# Substitutions at a VH/VL Interface with a Putative Pterin-4-alpha-carbinolamine Dehydratase

The surface covered by this antibody Fv is mostly helical. VL lies along one target helix, from V36 to E50, where small nonpolar residues alternate with N43, K44 and E47. VH reaches the last helix and the chain end, from A86 to L92, and its CDR-H3 extends to V30, E31 and the loop F32 to S33. The target is a putative pterin-4-alpha-carbinolamine dehydratase from Acidobacteriaceae. The structures and the binding outcomes alike are computed; nothing here has been measured. Residues are numbered sequentially along each chain, not by an antibody scheme.

Target sequence: MAQLTPKAIEERLSSLPAWKLQAPEIERVVEFSDFVAAMAFVNKVAEKAELAGHHPDIDIRYNRVRLALVTHDAGGLTERDFDLAASIEALL

Starting design, the first running best: VH: EVQLLESGGGVVQPGGSLRLSCAASGFTFSNHKMNWVRQAPGRGLEWVSAISGRIGKAYYADSVKGRFTISRDNSKNTLYLQMNSLRAEDTAVYYCAKDAFGPKSEGDNSNYGYWGQGTLVTVSS VL: DIVMTQSPLSLPVTPGEPASISCRSSQSLRGILGFNALDWYLQKPGQSPQLLIYLASYRASGVPDRFSGSGSGTDFTLKISRVEAEDVGVYYCMQDIQEPRTFGQGTRLEIK

Structure prediction before any mutation:
């Protein structure tokens, strides 16, 4: 899958307002009331990632979850990153 | 204090239409997946539809697909359910419900679900 | 859709006695990380449902410790160690692992 152009990235990010470009990745940070709520969310993210065959970096700091997506094999962001981000955002 | 107030219920003939509304306050509405859940008289709970907070991804129970449309207006803190081609089996109290385990937001100290009081829809000839 | 089956459907109890409600799912509710996406709700007479237990075994805020949940995969149990009059109502299990979410039929707990 080919890298997206900067214009395509801008367009895809406009439909995901809670996600940010932190080049070369896109990033989503979510805070929950406690650790168990954060882990419940990560459990659902894991299901989406396995189904997609594409996986975010997941950083869990107690009640705060940081998700980061990039397609290493393509050397940047692809449609796979944004498709998974949308699937994850639909959980919220 | 979280509040969800449903309205728009009433009596309608089979094949008719109704539009339900749910006014939300006391939390950051756009951060939370919202649900319609119904309960037929003397019966149990049935999940009807959900819509995600930010991107508006909609989900439906098979029993209502093609007939019901969930939507939201985040600028008005309002959830909607457009119900078309109504049938007798759609008779129920319809609850608006905030999703459990949504993101924490300022002013919202509960991540657990909250339900409105419901609005009655009666489909009869 | 995941089918949720509760038993018993009616549960008369004497105050002070324990109560136990079973919930079975047609598919595993255990996610990849090992959490079971099974919630329990109580609908007291004349009220909207309220969350009691989430992720099969964690009590929601304000829920007394006489309520406990257990189970994994497809088989789950809600227990009340000593039933009080305020516990009367209908108990529902709900799966939260996939859309559409689905509820059990409900268990009506009544005082004898």
């Amino acid at each position: 899958m080919a890298q997206l152009t900067p214009k395509a990235i801008e367009e895809r990010l406009s439909s995901l307002p809670a996600w940010k470009l932190q080049a070369p990745e896109i990033e989503r940070v979510v805070e929950f009331s406690d650790f168990v709520a954060a882990m419940a969310f990560v459990n659902k993210v894991a299901e989406k990632a396995e189904l997609a065959g594409h996986h975010p970096d997941i950083d869990i700091r107690y009640n705060r979850v940081r998700l980061a997506l990039v397609t290493h094999d393509a050397g940047g962001l692809t449609e796979r990153d944004f498709d998974l981000a949308a699937s994850i955002e639909a959980l919220l | 204090e979280v509040q969800l107030l449903e309205s728009g219920g009433g009596v309608v003939q089979p094949g008719g239409s109704l539009r339900l509304s749910c006014a939300a306050s006391g939390f950051t509405f756009s951060n939370h997946k919202m649900n319609w859940v119904r309960q037929a008289p003397g019966r149990g709970l049935e999940w009807v539809s959900a819509i995600s907070g930010r991107i508006g991804k909609a989900y439906y129970a098979d029993s209502v697909k093609g007939r019901f449309t969930i939507s939201r207006d985040n600028s008005k803190n309002t959830l909607y359910l457009q119900m078309n081609s109504l049938r007798a089996e759609d008779t129920a109290v319809y609850y608006c419900a905030k999703d459990a385990f949504g993101p924490k937001s300022e002013g919202d100290n509960s991540n657990y679900g909250y339900w409105g009081q419901g609005t009655l829809v009666t489909v009869s000839s | 859709d995941i089918v949720m089956t509760q038993s018993p459907l009616s549960l008369p109890v004497t105050p002070g006695e324990p109560a136990s409600i079973s919930c079975r799912s047609s598919q595993s509710l255990r996610g990849i990380l090992g959490f079971n996406a099974l919630d329990w709700y109580l609908q007291k007479p004349g009220q909207s449902p309220q969350l009691l237990i989430y992720l099969a075994s964690y009590r929601a805020s304000g829920v007394p410790d006489r309520f406990s949940g257990s189970g994994s995969g497809t088989d789950f149990t809600l227990k009340i160690s000593r039933v009080e009059a305020e516990d009367v109502g209908v108990y529902y299990c709900m799966q939260d692992i996939q859309e559409p979410r689905t509820f059990g039929q409900g268990t009506r707990l009544e005082i004898k």

## 1. VH K33R with VL F35I

The first mutant carries two substitutions. In CDR-H1, K33 hydrogen-bonds through its side chain to the backbone of target A90; in CDR-L1, F35 rests against target M39 and N43. The mutant is predicted to leave binding essentially unchanged, and the running best stays as it was. R33 keeps the bond to A90, and I35 still lies against M39 and N43. Arginine retains lysine's positive charge, which probably helps to explain the small effect.

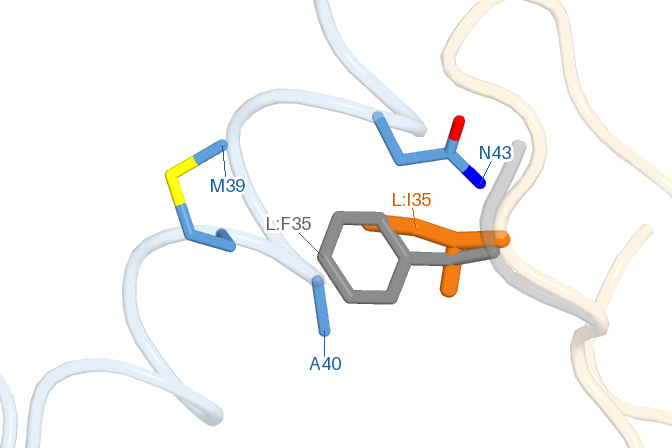
Close-up of VL F35I near target M39, A40 and N43, with the old side chain in gray, the new one in orange and the target residues in blue. Throughout, dashed lines are the polar contacts of just the one model drawn; the text counts only contacts that most of the models share.

## 2. VH F101I

This substitution is in CDR-H3, where F101 lies against target A37. The mutant is expected to be a stronger binder and becomes the running best, so I101 is carried forward. The new side chain still meets A37, so the listed contact alone does not explain the gain. Isoleucine is smaller than phenylalanine and equally nonpolar, and its size may simply fit better here.

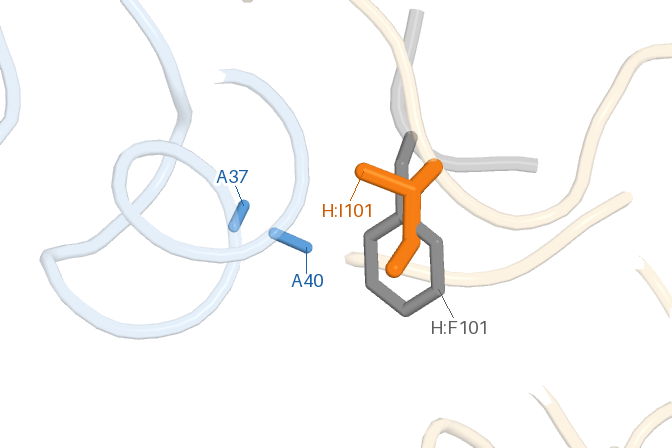
Close-up of VH F101I near target A37 and A40.

## 3. VH N31I with VH P103L

N31, in CDR-H1, has only marginal contact with target L92. P103, in CDR-H3, sits against V30 and L92. Together the two substitutions are predicted to diminish binding greatly, and neither is kept. I31 remains marginal, while L103 leaves V30 for F32 and holds on to L92. Elsewhere, I101 loses A37, and R54 comes near target R28, a like charge. These changes suggest a disturbed CDR-H3, but the pair does not show which substitution is responsible.

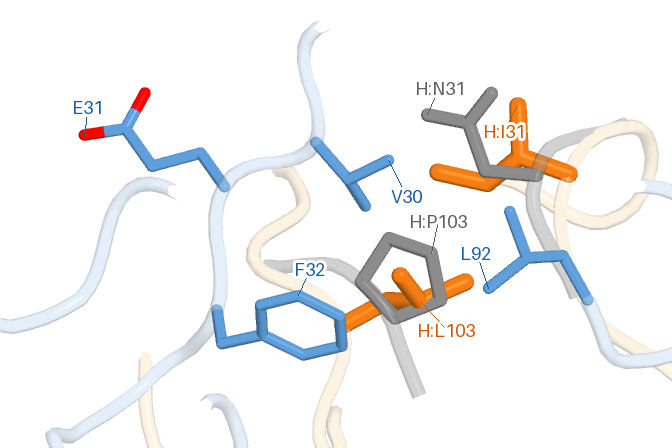
Close-up of VH P103L and VH N31I near target V30, E31, F32 and L92.

## 4. VH I101K with VL L55Y

Here I101, which lies against target A37, is replaced along with L55 of CDR-L2, which covers A40. The mutant comes out behind in the prediction, and the running best is unchanged. K101 only grazes F32 and A37, whereas Y55 reaches both V36 and A40. A neighbouring VL residue, Y54, also gains a hydrogen bond to D34. Lysine's charge is a poor match for a nonpolar spot, which may outweigh the gains in VL, although the two effects are not separated.

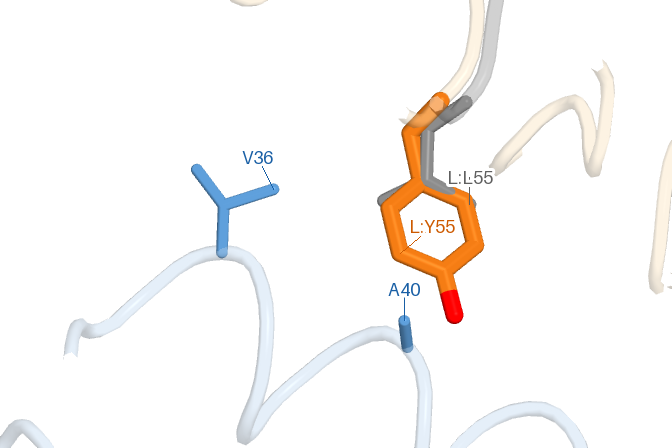
Close-up of VL L55Y near target V36 and A40.

## 5. VH Y59I with VL D96Q

Y59, in CDR-H2, makes slight contact with target A90. D96, in CDR-L3, forms a salt bridge with K44. With both replaced, the mutant ranks level with the running best, which stays in place. I59 has no lasting contact with the target, and Q96 exchanges the salt bridge for a hydrogen bond to K44. Glutamine is neutral but still polar, so it can plausibly stand in for aspartate beside this lysine.

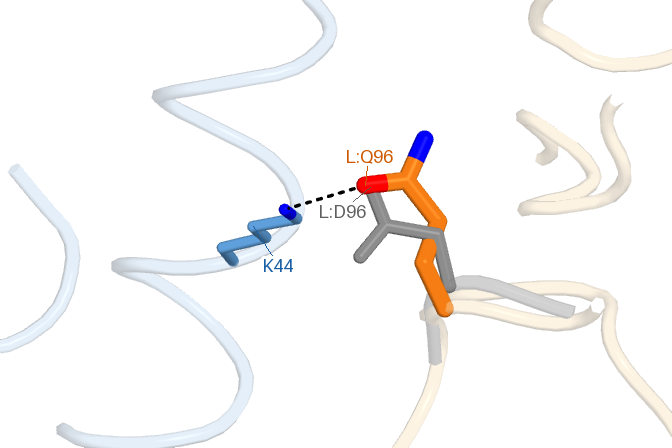
Close-up of VL D96Q near target K44.

## 6. VH P103V

Position 103 is now changed alone. In the running best, P103 lies against target V30 and L92. The valine mutant is expected to be a weaker binder and is set aside. V103 keeps V30 but loses L92. Since both side chains are nonpolar, the lost contact is a likelier cause than any change in polarity.

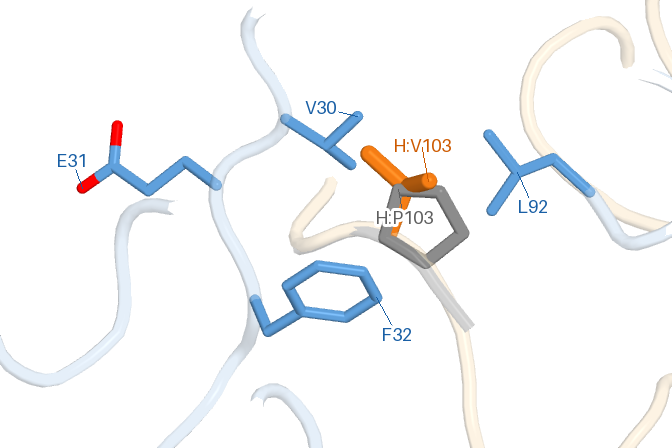
Close-up of VH P103V near target V30, E31, F32 and L92.

## 7. VH K33Y with VH N111L

In this model of the running best, K33 has only light contact with target A90, L91 and L92, while N111 of CDR-H3 hydrogen-bonds to S33. The double mutant is predicted to diminish binding, so both original residues remain. Y33 touches the same three residues just as lightly. L111 lies against S33 without the hydrogen bond, and the loss of a polar partner for serine may contribute. The effect of Y33 cannot be judged separately.

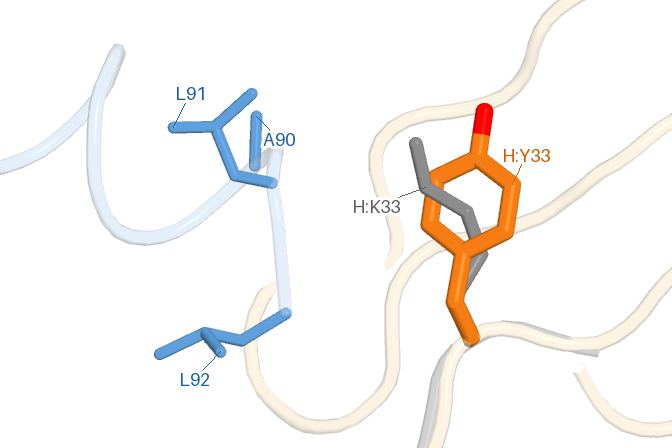
Close-up of VH K33Y near target A90, L91 and L92.

## 8. VH R54S with VH G102K

R54, in CDR-H2, lies along target E89. G102, in CDR-H3, has a slight contact with F32. Replacing both puts the mutant far behind in the prediction, and the running best holds. S54 does hydrogen-bond to E89, and K102 lightly touches F32, S33, L91 and L92. Serine lacks arginine's length and its positive charge, which should be welcome beside an acidic residue. The new lysine could equally be at fault.

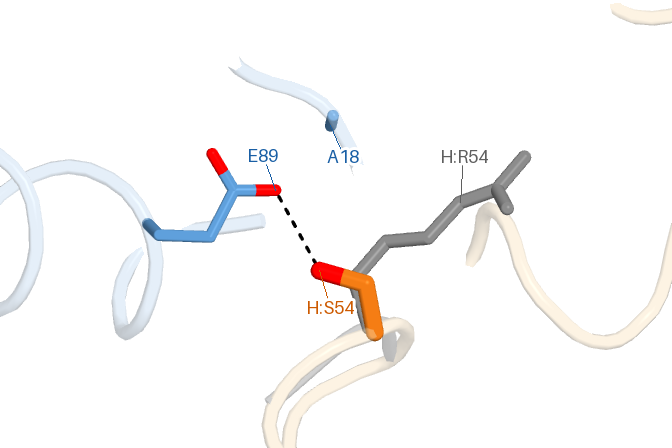
Close-up of VH R54S near target A18 and E89.

## 9. VH I55V

I55 sits in CDR-H2 against target E89 and A90. This single substitution shortens the side chain and keeps it nonpolar. The mutant is expected to be a weaker binder, and isoleucine stays. V55 lies against the same two residues, so the contact list offers no direct explanation. The slightly smaller side chain may fill the space less well.

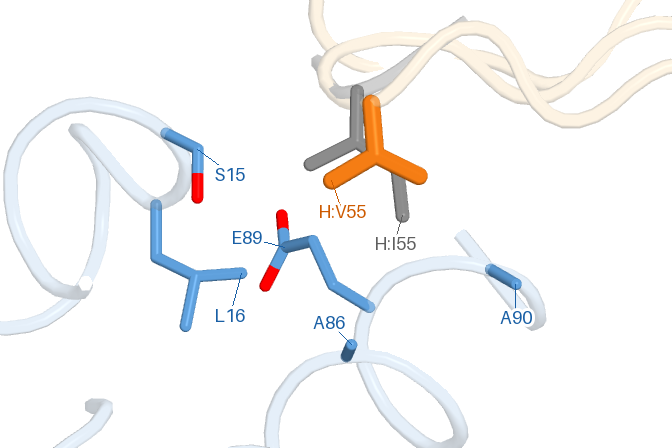
Close-up of VH I55V near target S15, L16, A86, E89 and A90.

## 10. VL G31S with VL Y58R

G31, in CDR-L1, skims target N43 and E47, and Y58, in CDR-L2, rests against V36. The double mutant comes out behind in the prediction and is not adopted. S31 gains a hydrogen bond to N43, and R58 still covers V36. Around them CDR-L1 shifts: I32 loses its contact with A46 and its backbone hydrogen bond to N43, and L33 trades V42 for A46. A charged arginine beside nonpolar V36 is one plausible cost, but the pair leaves the blame open.

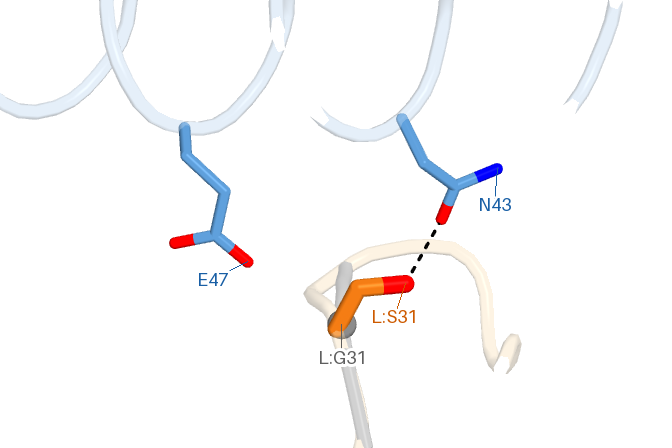
Close-up of VL G31S near target N43 and E47.

## 11. VH I101V

I101, the residue carried forward in CDR-H3, lies against target A37. Valine is the next nonpolar side chain tried there, shorter by one carbon. It is predicted to diminish binding, and I101 is retained. V101 still meets A37, so the contacts do not account for the difference; valine may be slightly too small for this spot.

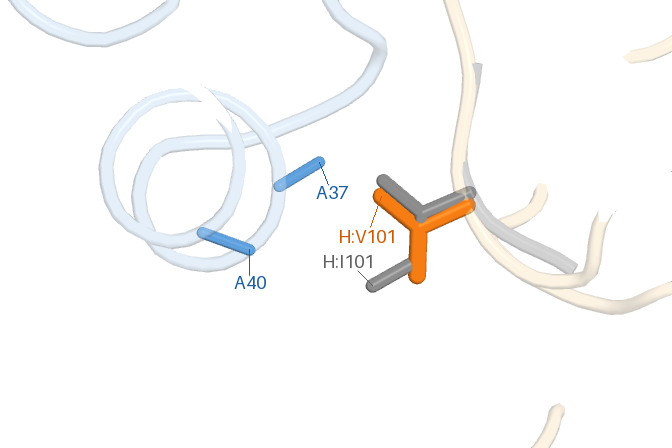
Close-up of VH I101V near target A37 and A40.

## 12. VH Y59L

Y59 of CDR-H2 has only a slight contact with target A90, and here it is replaced alone. No real change in binding is predicted, and the running best stands. L59 has no steady contact with the target. Because the tyrosine contributed so little contact to begin with, its loss plausibly costs little.

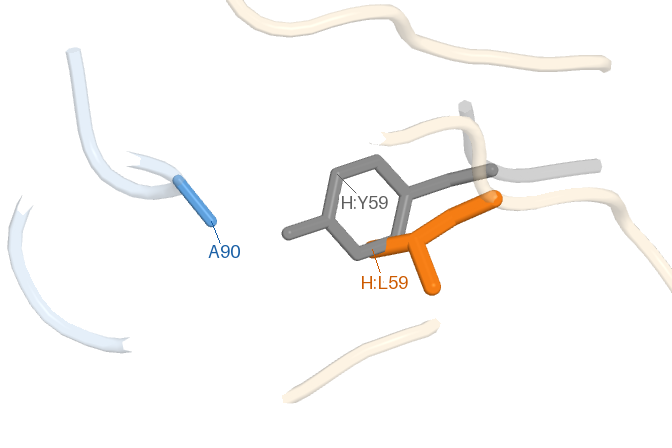
Close-up of VH Y59L near target A90.

## 13. VH R54Y with VL L33A

R54 again lies along target E89. L33, in CDR-L1, covers V42 and N43 and forms a backbone hydrogen bond to N43. With both replaced, the mutant is expected to be a weaker binder, and neither substitution is kept. Y54 turns to P17 and A18. A33 keeps the backbone bond and its contact with N43 but no longer reaches V42. Alanine's smaller nonpolar surface may be part of the cost, as may the loss of a positive charge near E89.

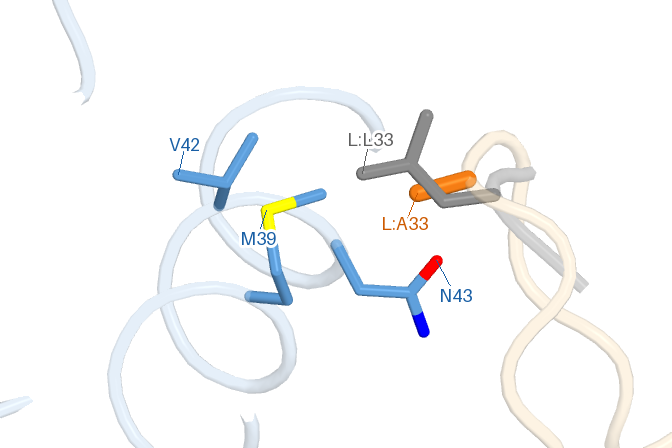
Close-up of VL L33A near target M39, V42 and N43.

## 14. VL G31L with VL F35M

Both substitutions fall in CDR-L1. G31 only skims target N43 and E47, while F35 lies against M39 and N43. The mutant is predicted to boost binding and becomes the new running best, so L31 and M35 are both carried forward. L31 now lies firmly against N43 and E47. M35 adds A40 and a backbone hydrogen bond to N43, although L33 gives up its own. The added nonpolar surface probably helps, but the pair does not divide the credit.

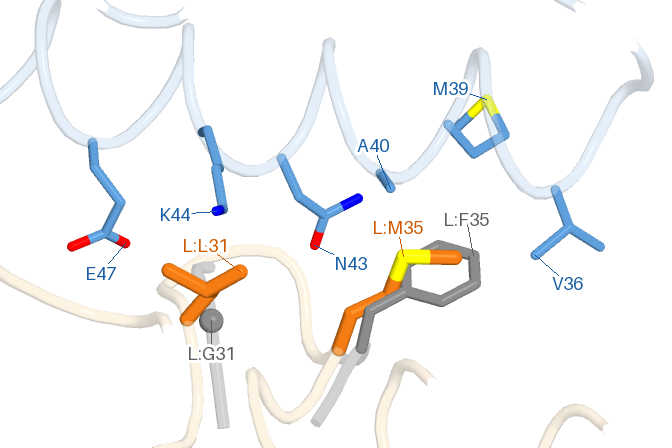
Close-up of VL F35M and VL G31L near target V36, M39, A40, N43, K44 and E47.

## 15. VL I32V

I32, between the loop's two new residues, lies against target E47 and E50 and forms a backbone hydrogen bond to E47. The valine mutant is predicted to bind about as well as the running best, which is left unchanged. V32 keeps all these contacts and also meets A46. The backbone bond does not depend directly on side-chain identity, which fits the small effect.

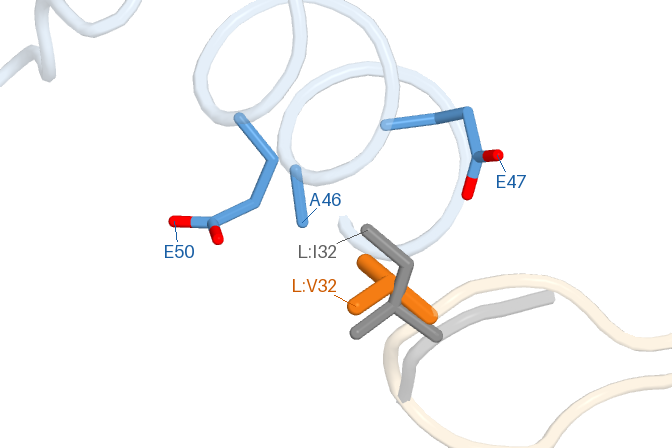
Close-up of VL I32V near target A46, E47 and E50.

## 16. VH I55K with VH N111Q

I55 now lies against target A86, E89 and A90, and N111 lightly touches S33 and D34. The double mutant is expected to be a much weaker binder and is rejected. K55 retains only a faint contact with S15, Q111 has no steady contact, and nearby K57 loses A90. Replacing a nonpolar side chain with a charged one beside two alanines is a likely cause, though Q111 may add to it.

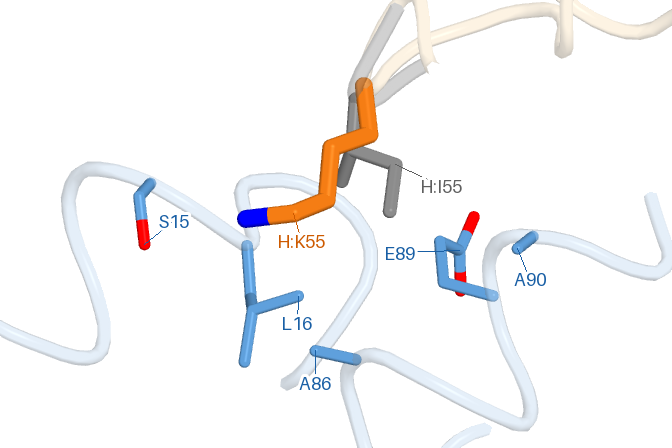
Close-up of VH I55K near target S15, L16, A86, E89 and A90.

## The final design

The overall best is the mutant with VL G31L and F35M, built on VH F101I. It differs from the starting design at these three positions and is predicted to be a far stronger binder.

Final design: VH: EVQLLESGGGVVQPGGSLRLSCAASGFTFSNHKMNWVRQAPGRGLEWVSAISGRIGKAYYADSVKGRFTISRDNSKNTLYLQMNSLRAEDTAVYYCAKDAIGPKSEGDNSNYGYWGQGTLVTVSS VL: DIVMTQSPLSLPVTPGEPASISCRSSQSLRLILGMNALDWYLQKPGQSPQLLIYLASYRASGVPDRFSGSGSGTDFTLKISRVEAEDVGVYYCMQDIQEPRTFGQGTRLEIK

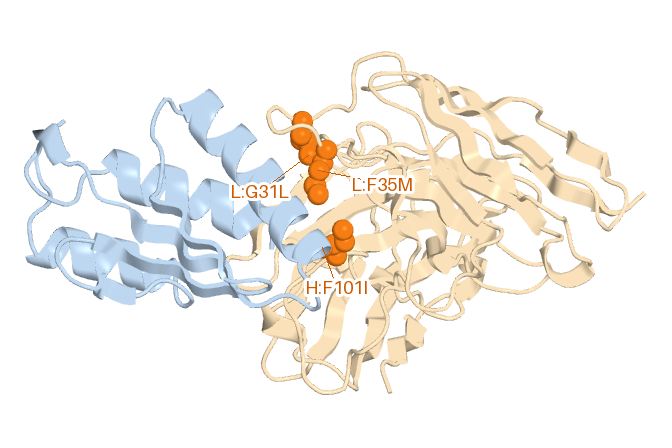
The whole final complex, with the target in pale blue, the binder in pale orange and the side chains that differ from the start as orange spheres.

## What this target wants from a binder

The predictions favor nonpolar side chains of well-matched size against the target's alanine-rich helices. At VH 101, facing A37, isoleucine comes out ahead of both phenylalanine and valine; lysine also falls behind, though it was tried with another substitution. At VH 55, facing A86 and A90, isoleucine is again preferred to valine, and lysine appears in a much weaker pair. VH P103 is best left alone: valine is predicted to be worse by itself, and leucine much worse in company.

In CDR-L1, leucine at 31 and methionine at 35 are favored together along M39, A40, N43 and E47, with their separate shares unknown. Position 32 accepts isoleucine or valine. L33 is worth keeping, although alanine there was tested only in a pair.

Charge and polarity matter at the edges. An arginine at VH 54 suits E89, and both pairs that removed it fall behind. At VL 96, aspartate or glutamine seems able to serve K44. VH K104, never varied, pairs with E31. VH N111 near S33 is probably best kept polar, but it was never tested alone, and the one polar replacement, glutamine, came in a much weaker pair. VH Y59 appears free to change.

What to avoid, on these predictions, is a charged side chain against the alanines, or trimming a nonpolar one that already fits.